Engineer: The binder covers a patch of strands, loops and a little helix on DNA mismatch repair protein MutT from Bacillaceae.

The target is: MFKYNVCFLKSNNKILMLNREKVPIMGVWNGVGGKNEVGETADEGAIREVFEETGFKVNQYYSKGVITWDTSDRKKDGLYVYLFEVDATLGSESMKKTREGILDWKHIDWIMNPHNLGIAEMVKQYLPVLLEKTGEYSFEYKHDILTLIE

The starting 92-residue minibinder is: GYDPKKVLDELEGELDDFPEPARRAMKMHLDGLREVKEHPDEVSSYELVLLAGYIHRTNNHLQKKSKDEEIKEKGRIFYEKQMRVLEELKKQ

Folding the sequences together gives this model.
Amino acid sequence: MFKYNVCFLKSNNKILMLNREKVPIMGVWNGVGGKNEVGETADEGAIREVFEETGFKVNQYYSKGVITWDTSDRKKDGLYVYLFEVDATLGSESMKKTREGILDWKHIDWIMNPHNLGIAEMVKQYLPVLLEKTGEYSFEYKHDILTLIE
Amino acid sequence: GYDPKKVLDELEGELDDFPEPARRAMKMHLDGLREVKEHPDEVSSYELVLLAGYIHRTNNHLQKKSKDEEIKEKGRIFYEKQMRVLEELKKQ
């Protein structure tokens, strides 16, 4: 089981994003999430992190992905990515400061803008897949290219 | 031999040569590289993948958007030095 999850909460045409205030990746926007705990499934870790960081209680993802890459010692590491649909009126206000950083609802077209330097290219490659259809997807990340594996 | 601290200090001094939003992004990436240098066992492979991707995207943006060939060349050299620092730090 991989250590990390990233979770995107969607309401209409917006996704709740977190700008983390921690090095080495400070000042960029990503989904919420964190480390899975011992004894958790990947889904349990994602649901827990969503609640801890945003207050939203979710129980079923819209779509899920796993991204893998090779490490320098011939091992693999990876990341679980999730899309949940939520009702924004039941949760956080726009532009909320938290202990982890700043939460804000961002329009999908702002997230996907090719001139937006605040979003990782990896996110721009996998998020459209998660948005298009319910399902479970596998991706390989190699040489800065994300490839959907079917 | 190769001295990552010296290179990072040199790159820090070059930031004012670049326009926004690239300058701000480049500053953040240098701070990230310093964190990798100072606390290598506290930086995950996921964070290293993300940092490399952000460094790459910022250079790509500068090369596509700037109309100043001198700025583009300085940016390419800046990018190459950042990536070499990252690769050397992975050897720690």

Analyst: The binder meets that patch mainly through helix 3, with helix 2 alongside. All structures and binding effects here are predicted rather than measured. Each candidate is compared with the reference, the best design so far.

Engineer: Binder M28, in helix 2, rests against target G27. Is the M28→R candidate a stronger binder?

Analyst: No, it is predicted to bind about as well, so methionine stays. Arginine touches the same glycine and apparently finds no partner for its charge.

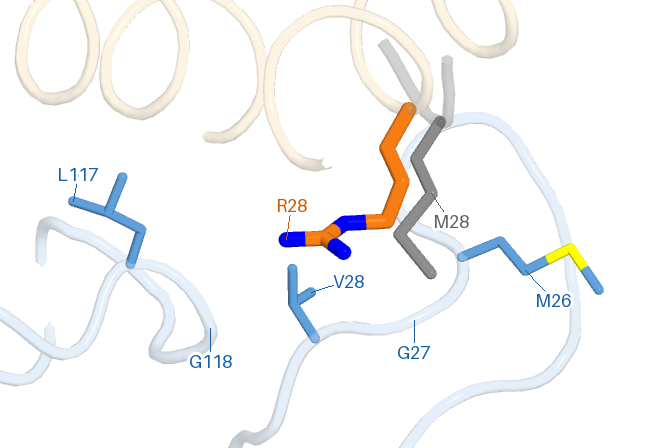
M28→R near target M26, G27, V28 and L117, with the old side chain gray, the new one orange and target residues blue. Only one of the repeated predictions is pictured each time, with dashes for its possible hydrogen bonds; the text counts only contacts that most of the models share.

Engineer: In the same helix, G32 grazes target P24. Is binding tighter, looser or the same with G32→A?

Analyst: About the same in the model, and glycine remains. Alanine sits against P24, but one methyl group probably adds too little.

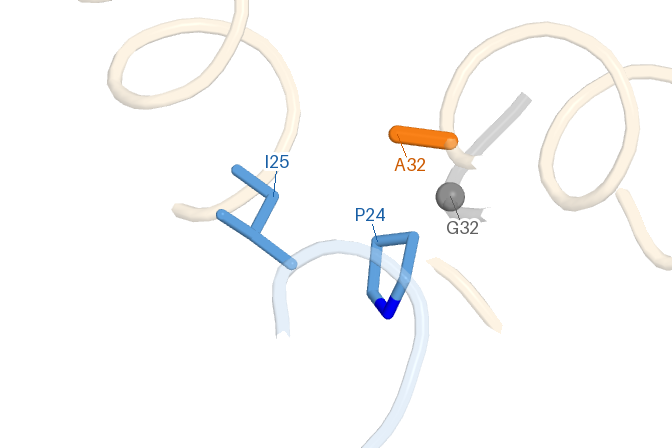
G32→A beside target P24 and I25.

Engineer: S44, in the loop before helix 3, touches target Y4. Is binding preserved with S44→V?

Analyst: No, predicted binding is greatly reduced, so serine stays. The candidate cannot be placed reliably, leaving no contacts to explain the loss. Branched valine may fit poorly at the helix entrance.

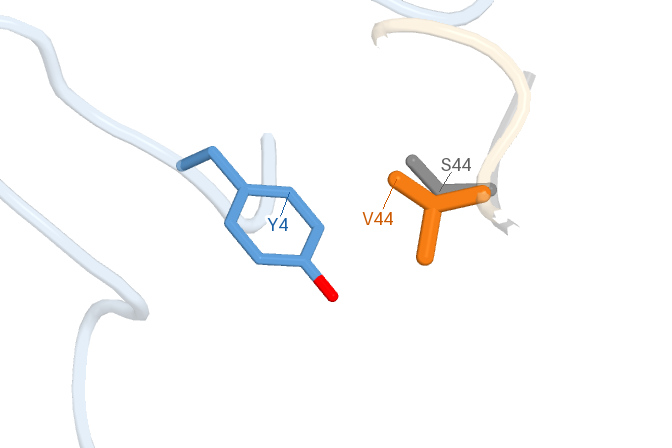
S44→V beside target Y4.

Engineer: K65, in helix 3, lies against target H115. Weaker or stronger with K65→A?

Analyst: Neither, by prediction, and the reference stands. Alanine has no lasting target contact, suggesting that lysine contributes little.

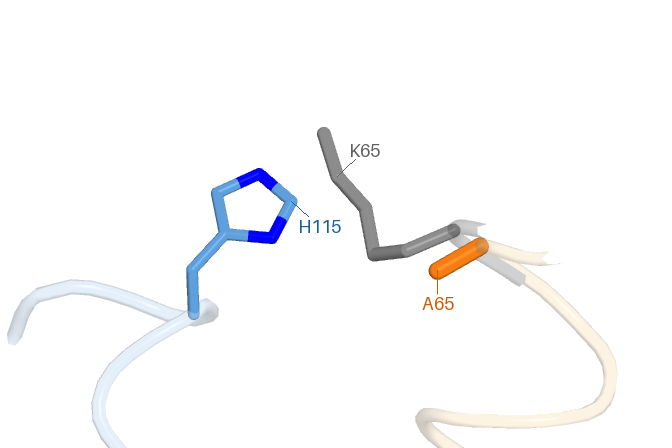
K65→A beside target H115.

Engineer: In helix 3, Y46 nestles among target Y4, V6, W69 and L79 and hydrogen-bonds to N30, while binder L50 touches target I25. Which way does affinity move with Y46→G and L50→V?

Analyst: Sharply downward in the prediction, so both are dropped. No dependable bound arrangement emerges. Losing the aromatic ring is a plausible cause, though this pair cannot separate the two effects.

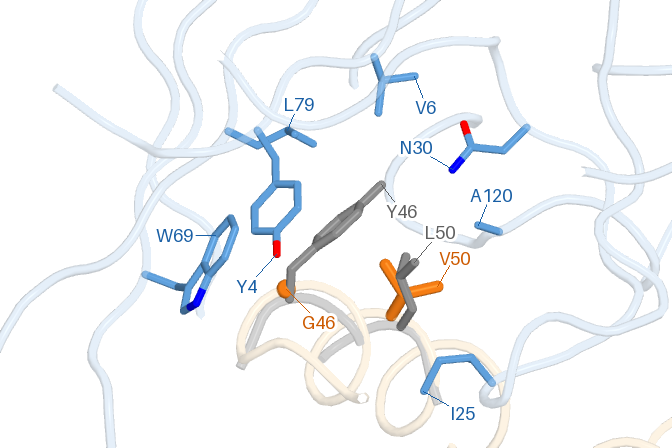
Y46→G and L50→V among target Y4, I25, N30, W69 and L79.

Engineer: In helix 2, D31 has no persistent contact, and E35 meets target V23 and P24. Do D31→E and E35→L make a stronger binder?

Analyst: No, the computed binding is weaker, and neither is kept. E31 only brushes V23, while L35 touches V23 without P24. Binder V49 and L51 gain contacts, but Y54 loses its contact with target I119 and its hydrogen bond to the A120 backbone. Those losses may outweigh the gains.

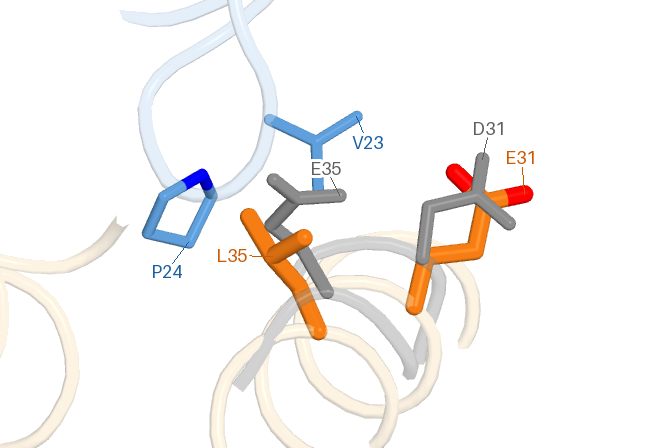
D31→E and E35→L beside target V23 and P24.

Engineer: Back to binder K65, against target H115. What is the verdict on K65→Y?

Analyst: Much tighter, as predicted, and this becomes the reference. Tyrosine lies against both P114 and H115, whose rings probably suit a broad aromatic face better than lysine or alanine. Binder H61 gains a hydrogen bond to H115, and binder A25 reaches target L117. The binder does lose the Y54 bond to target A120 and the R57 contact with L117.

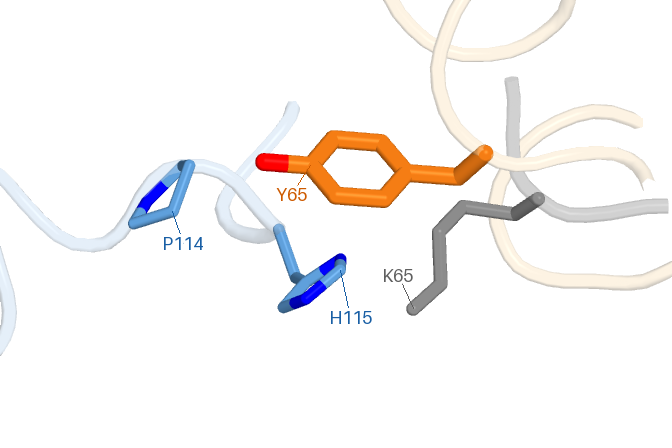
K65→Y beside target P114 and H115.

Engineer: In helix 3, A52 skims target D144, and Y54 touches target I25, V28, I119 and A120. Does binding survive A52→S with Y54→Q?

Analyst: It survives and improves in the model, so both carry forward. S52 hydrogen-bonds to D144, as does the backbone of binder G53. Q54 still touches V28 and A120, and bonds to the target backbone at L117, I119 and E121. Satisfying these polar groups probably helps, though neither mutation can take the credit alone.

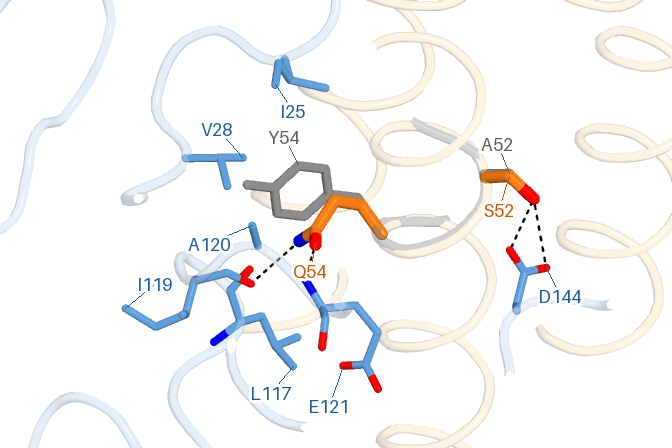
A52→S and Y54→Q among target V28, L117, I119, A120, E121 and D144.

Engineer: Binder Y46 now touches target V6, W69 and L79 and bonds to N30, while its neighbor E47 meets target P24. Weaker or stronger with Y46→F and E47→D?

Analyst: Neither is expected, and the reference holds. F46 keeps the nonpolar contacts and adds target Y4, but lacks the hydroxyl that bonds to N30. D47 keeps P24 and forms a salt bridge with target R20. The hydroxyl may be dispensable, or the gains may offset its loss.

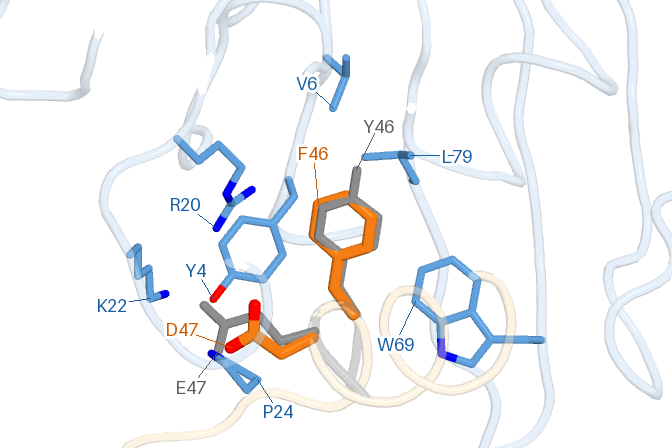
Y46→F and E47→D among target Y4, R20, P24, W69 and L79.

Engineer: R57, in helix 3, touches target L117, E121 and K124, forming a salt bridge with E121 and a hydrogen bond to the P114 backbone. Binder Y65 rests on target H115. Where does affinity go with R57→K and Y65→R?

Analyst: Downward, by prediction, so neither is adopted. K57 keeps the salt bridge and bonds to the target I119 backbone instead. R65 touches and hydrogen-bonds to H115, while binder H61 loses its own bond there. Removing the aromatic ring may be the cost, but the mutations are not separated.

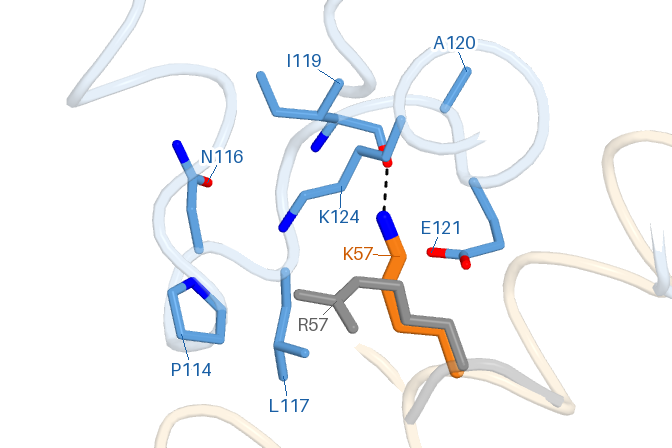
R57→K near target P114, L117, I119, E121 and K124.

Engineer: Binder L50 leans on target I25. Does L50→D bind more strongly?

Analyst: No, modelled binding is similar, and leucine stays. Aspartate touches target A120 and E121 and bonds to the backbone of E121 and M122. Binder Q54 loses its bonds to target L117 and I119, so the changes may cancel.

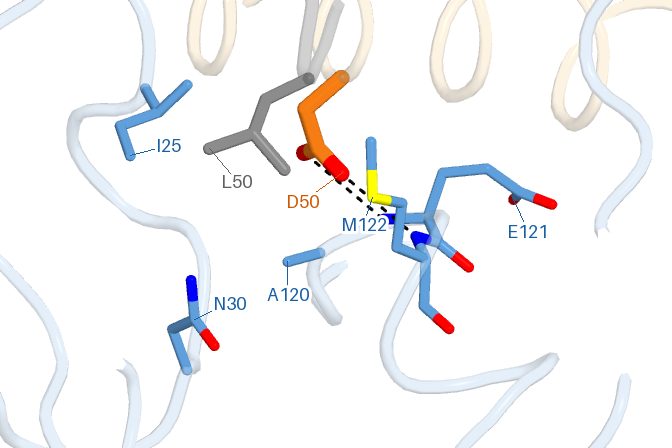
L50→D among target I25, A120, E121 and M122.

Engineer: From that same leucine against I25, is L50→F tighter, looser or the same?

Analyst: About the same, as computed, so it is not kept. The ring extends across target I25, V28 and A120, but binder Y46 and Q54 give up contacts. Again, gains here seem to come at the neighbors' expense.

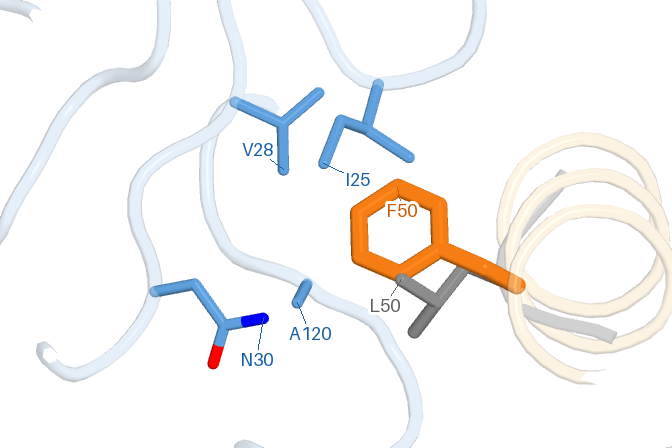
L50→F among target I25, V28 and A120.

Engineer: Binder R57 pairs with target E121 but also lies near target K124, another positive charge. Is binding preserved with R57→L?

Analyst: Preserved and improved in the prediction, making this the reference. Leucine touches target L117, E121 and K124 without the salt bridge or the P114 hydrogen bond. It plausibly fits their nonpolar portions while removing repulsion from K124, which lysine would not be expected to relieve fully.

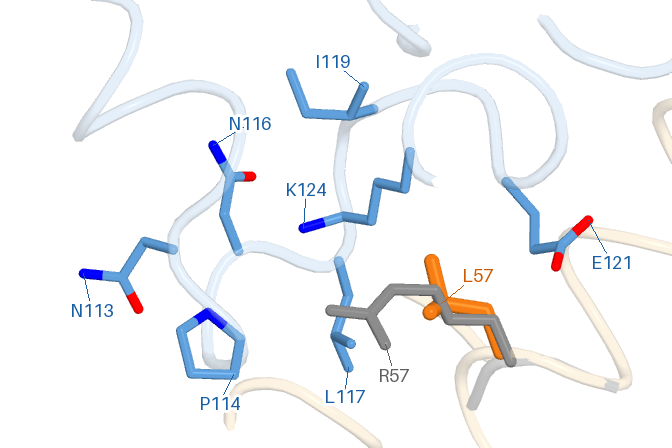
R57→L near target P114, L117, E121 and K124.

Engineer: H56, in helix 3, contacts target D144. Which direction does affinity take with H56→R?

Analyst: Predicted affinity stays put, and histidine remains. Arginine forms salt bridges with target E121 and D144 and a hydrogen bond to Y141, but binder S52 loses its bond to D144. That competition, and the cost of removing water from charges, may absorb the gain.

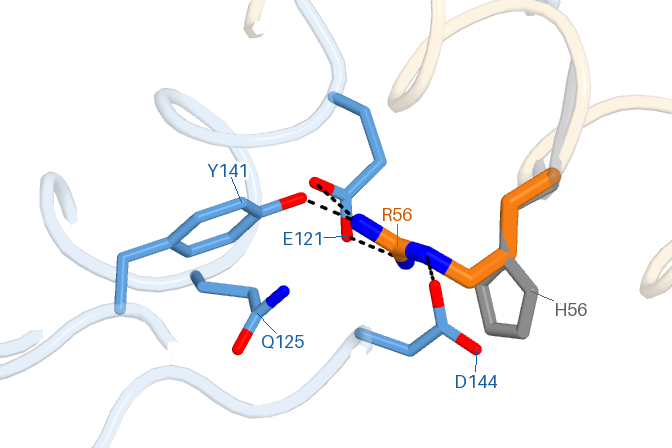
H56→R among target E121, Y141 and D144.

Engineer: Binder M28 still sits against target G27. Weaker or stronger with M28→Y?

Analyst: Neither, in the model, so the reference is unchanged. Tyrosine also reaches target M26, but that extra contact seems to count for little.

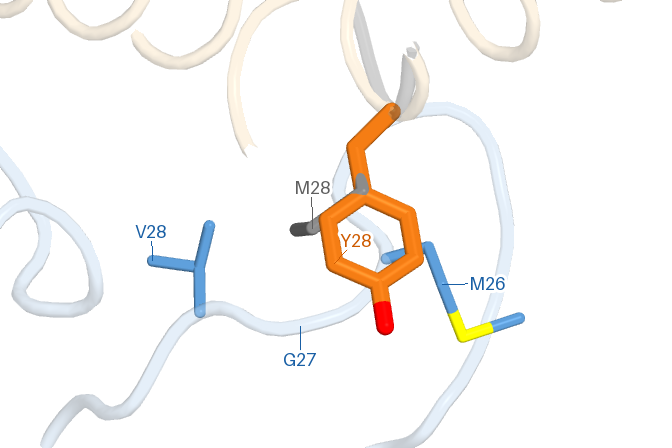
M28→Y beside target M26, G27 and V28.

Engineer: Which candidate is best overall?

Analyst: The one carrying A52→S, Y54→Q, R57→L and K65→Y. It is predicted to bind far better than the start, with a confidently modelled interface.

Its sequence is: GYDPKKVLDELEGELDDFPEPARRAMKMHLDGLREVKEHPDEVSSYELVLLSGQIHLTNNHLQKYSKDEEIKEKGRIFYEKQMRVLEELKKQ

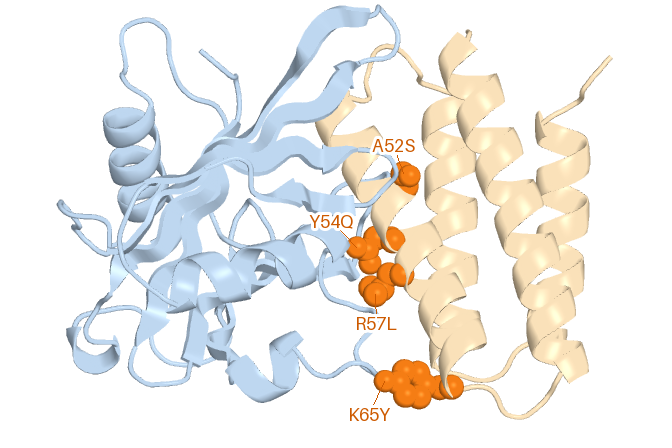
The final complex, with the target pale blue, the binder pale orange and side chains that differ from the start as orange spheres.

Engineer: What does this target want from a binder?

Analyst: The predictions favor an interface carried by helix 3, with tyrosine at 65 against target P114 and H115, and leucine rather than arginine at 57 beside target K124. They favor serine at 52 and glutamine at 54 together, bonding to target D144 and the backbone around I119. An aromatic ring at 46, against target W69 and L79, appears worth keeping. Binder positions 28, 32 and 56 tolerate the mutations tried, and 50 accepts aspartate or phenylalanine without gain.

The predictions argue against valine at 44 and against three pairs: Y46→G with L50→V, D31→E with E35→L, and R57→K with Y65→R. Extra contacts seem to offer little when they displace ones a neighbor already makes.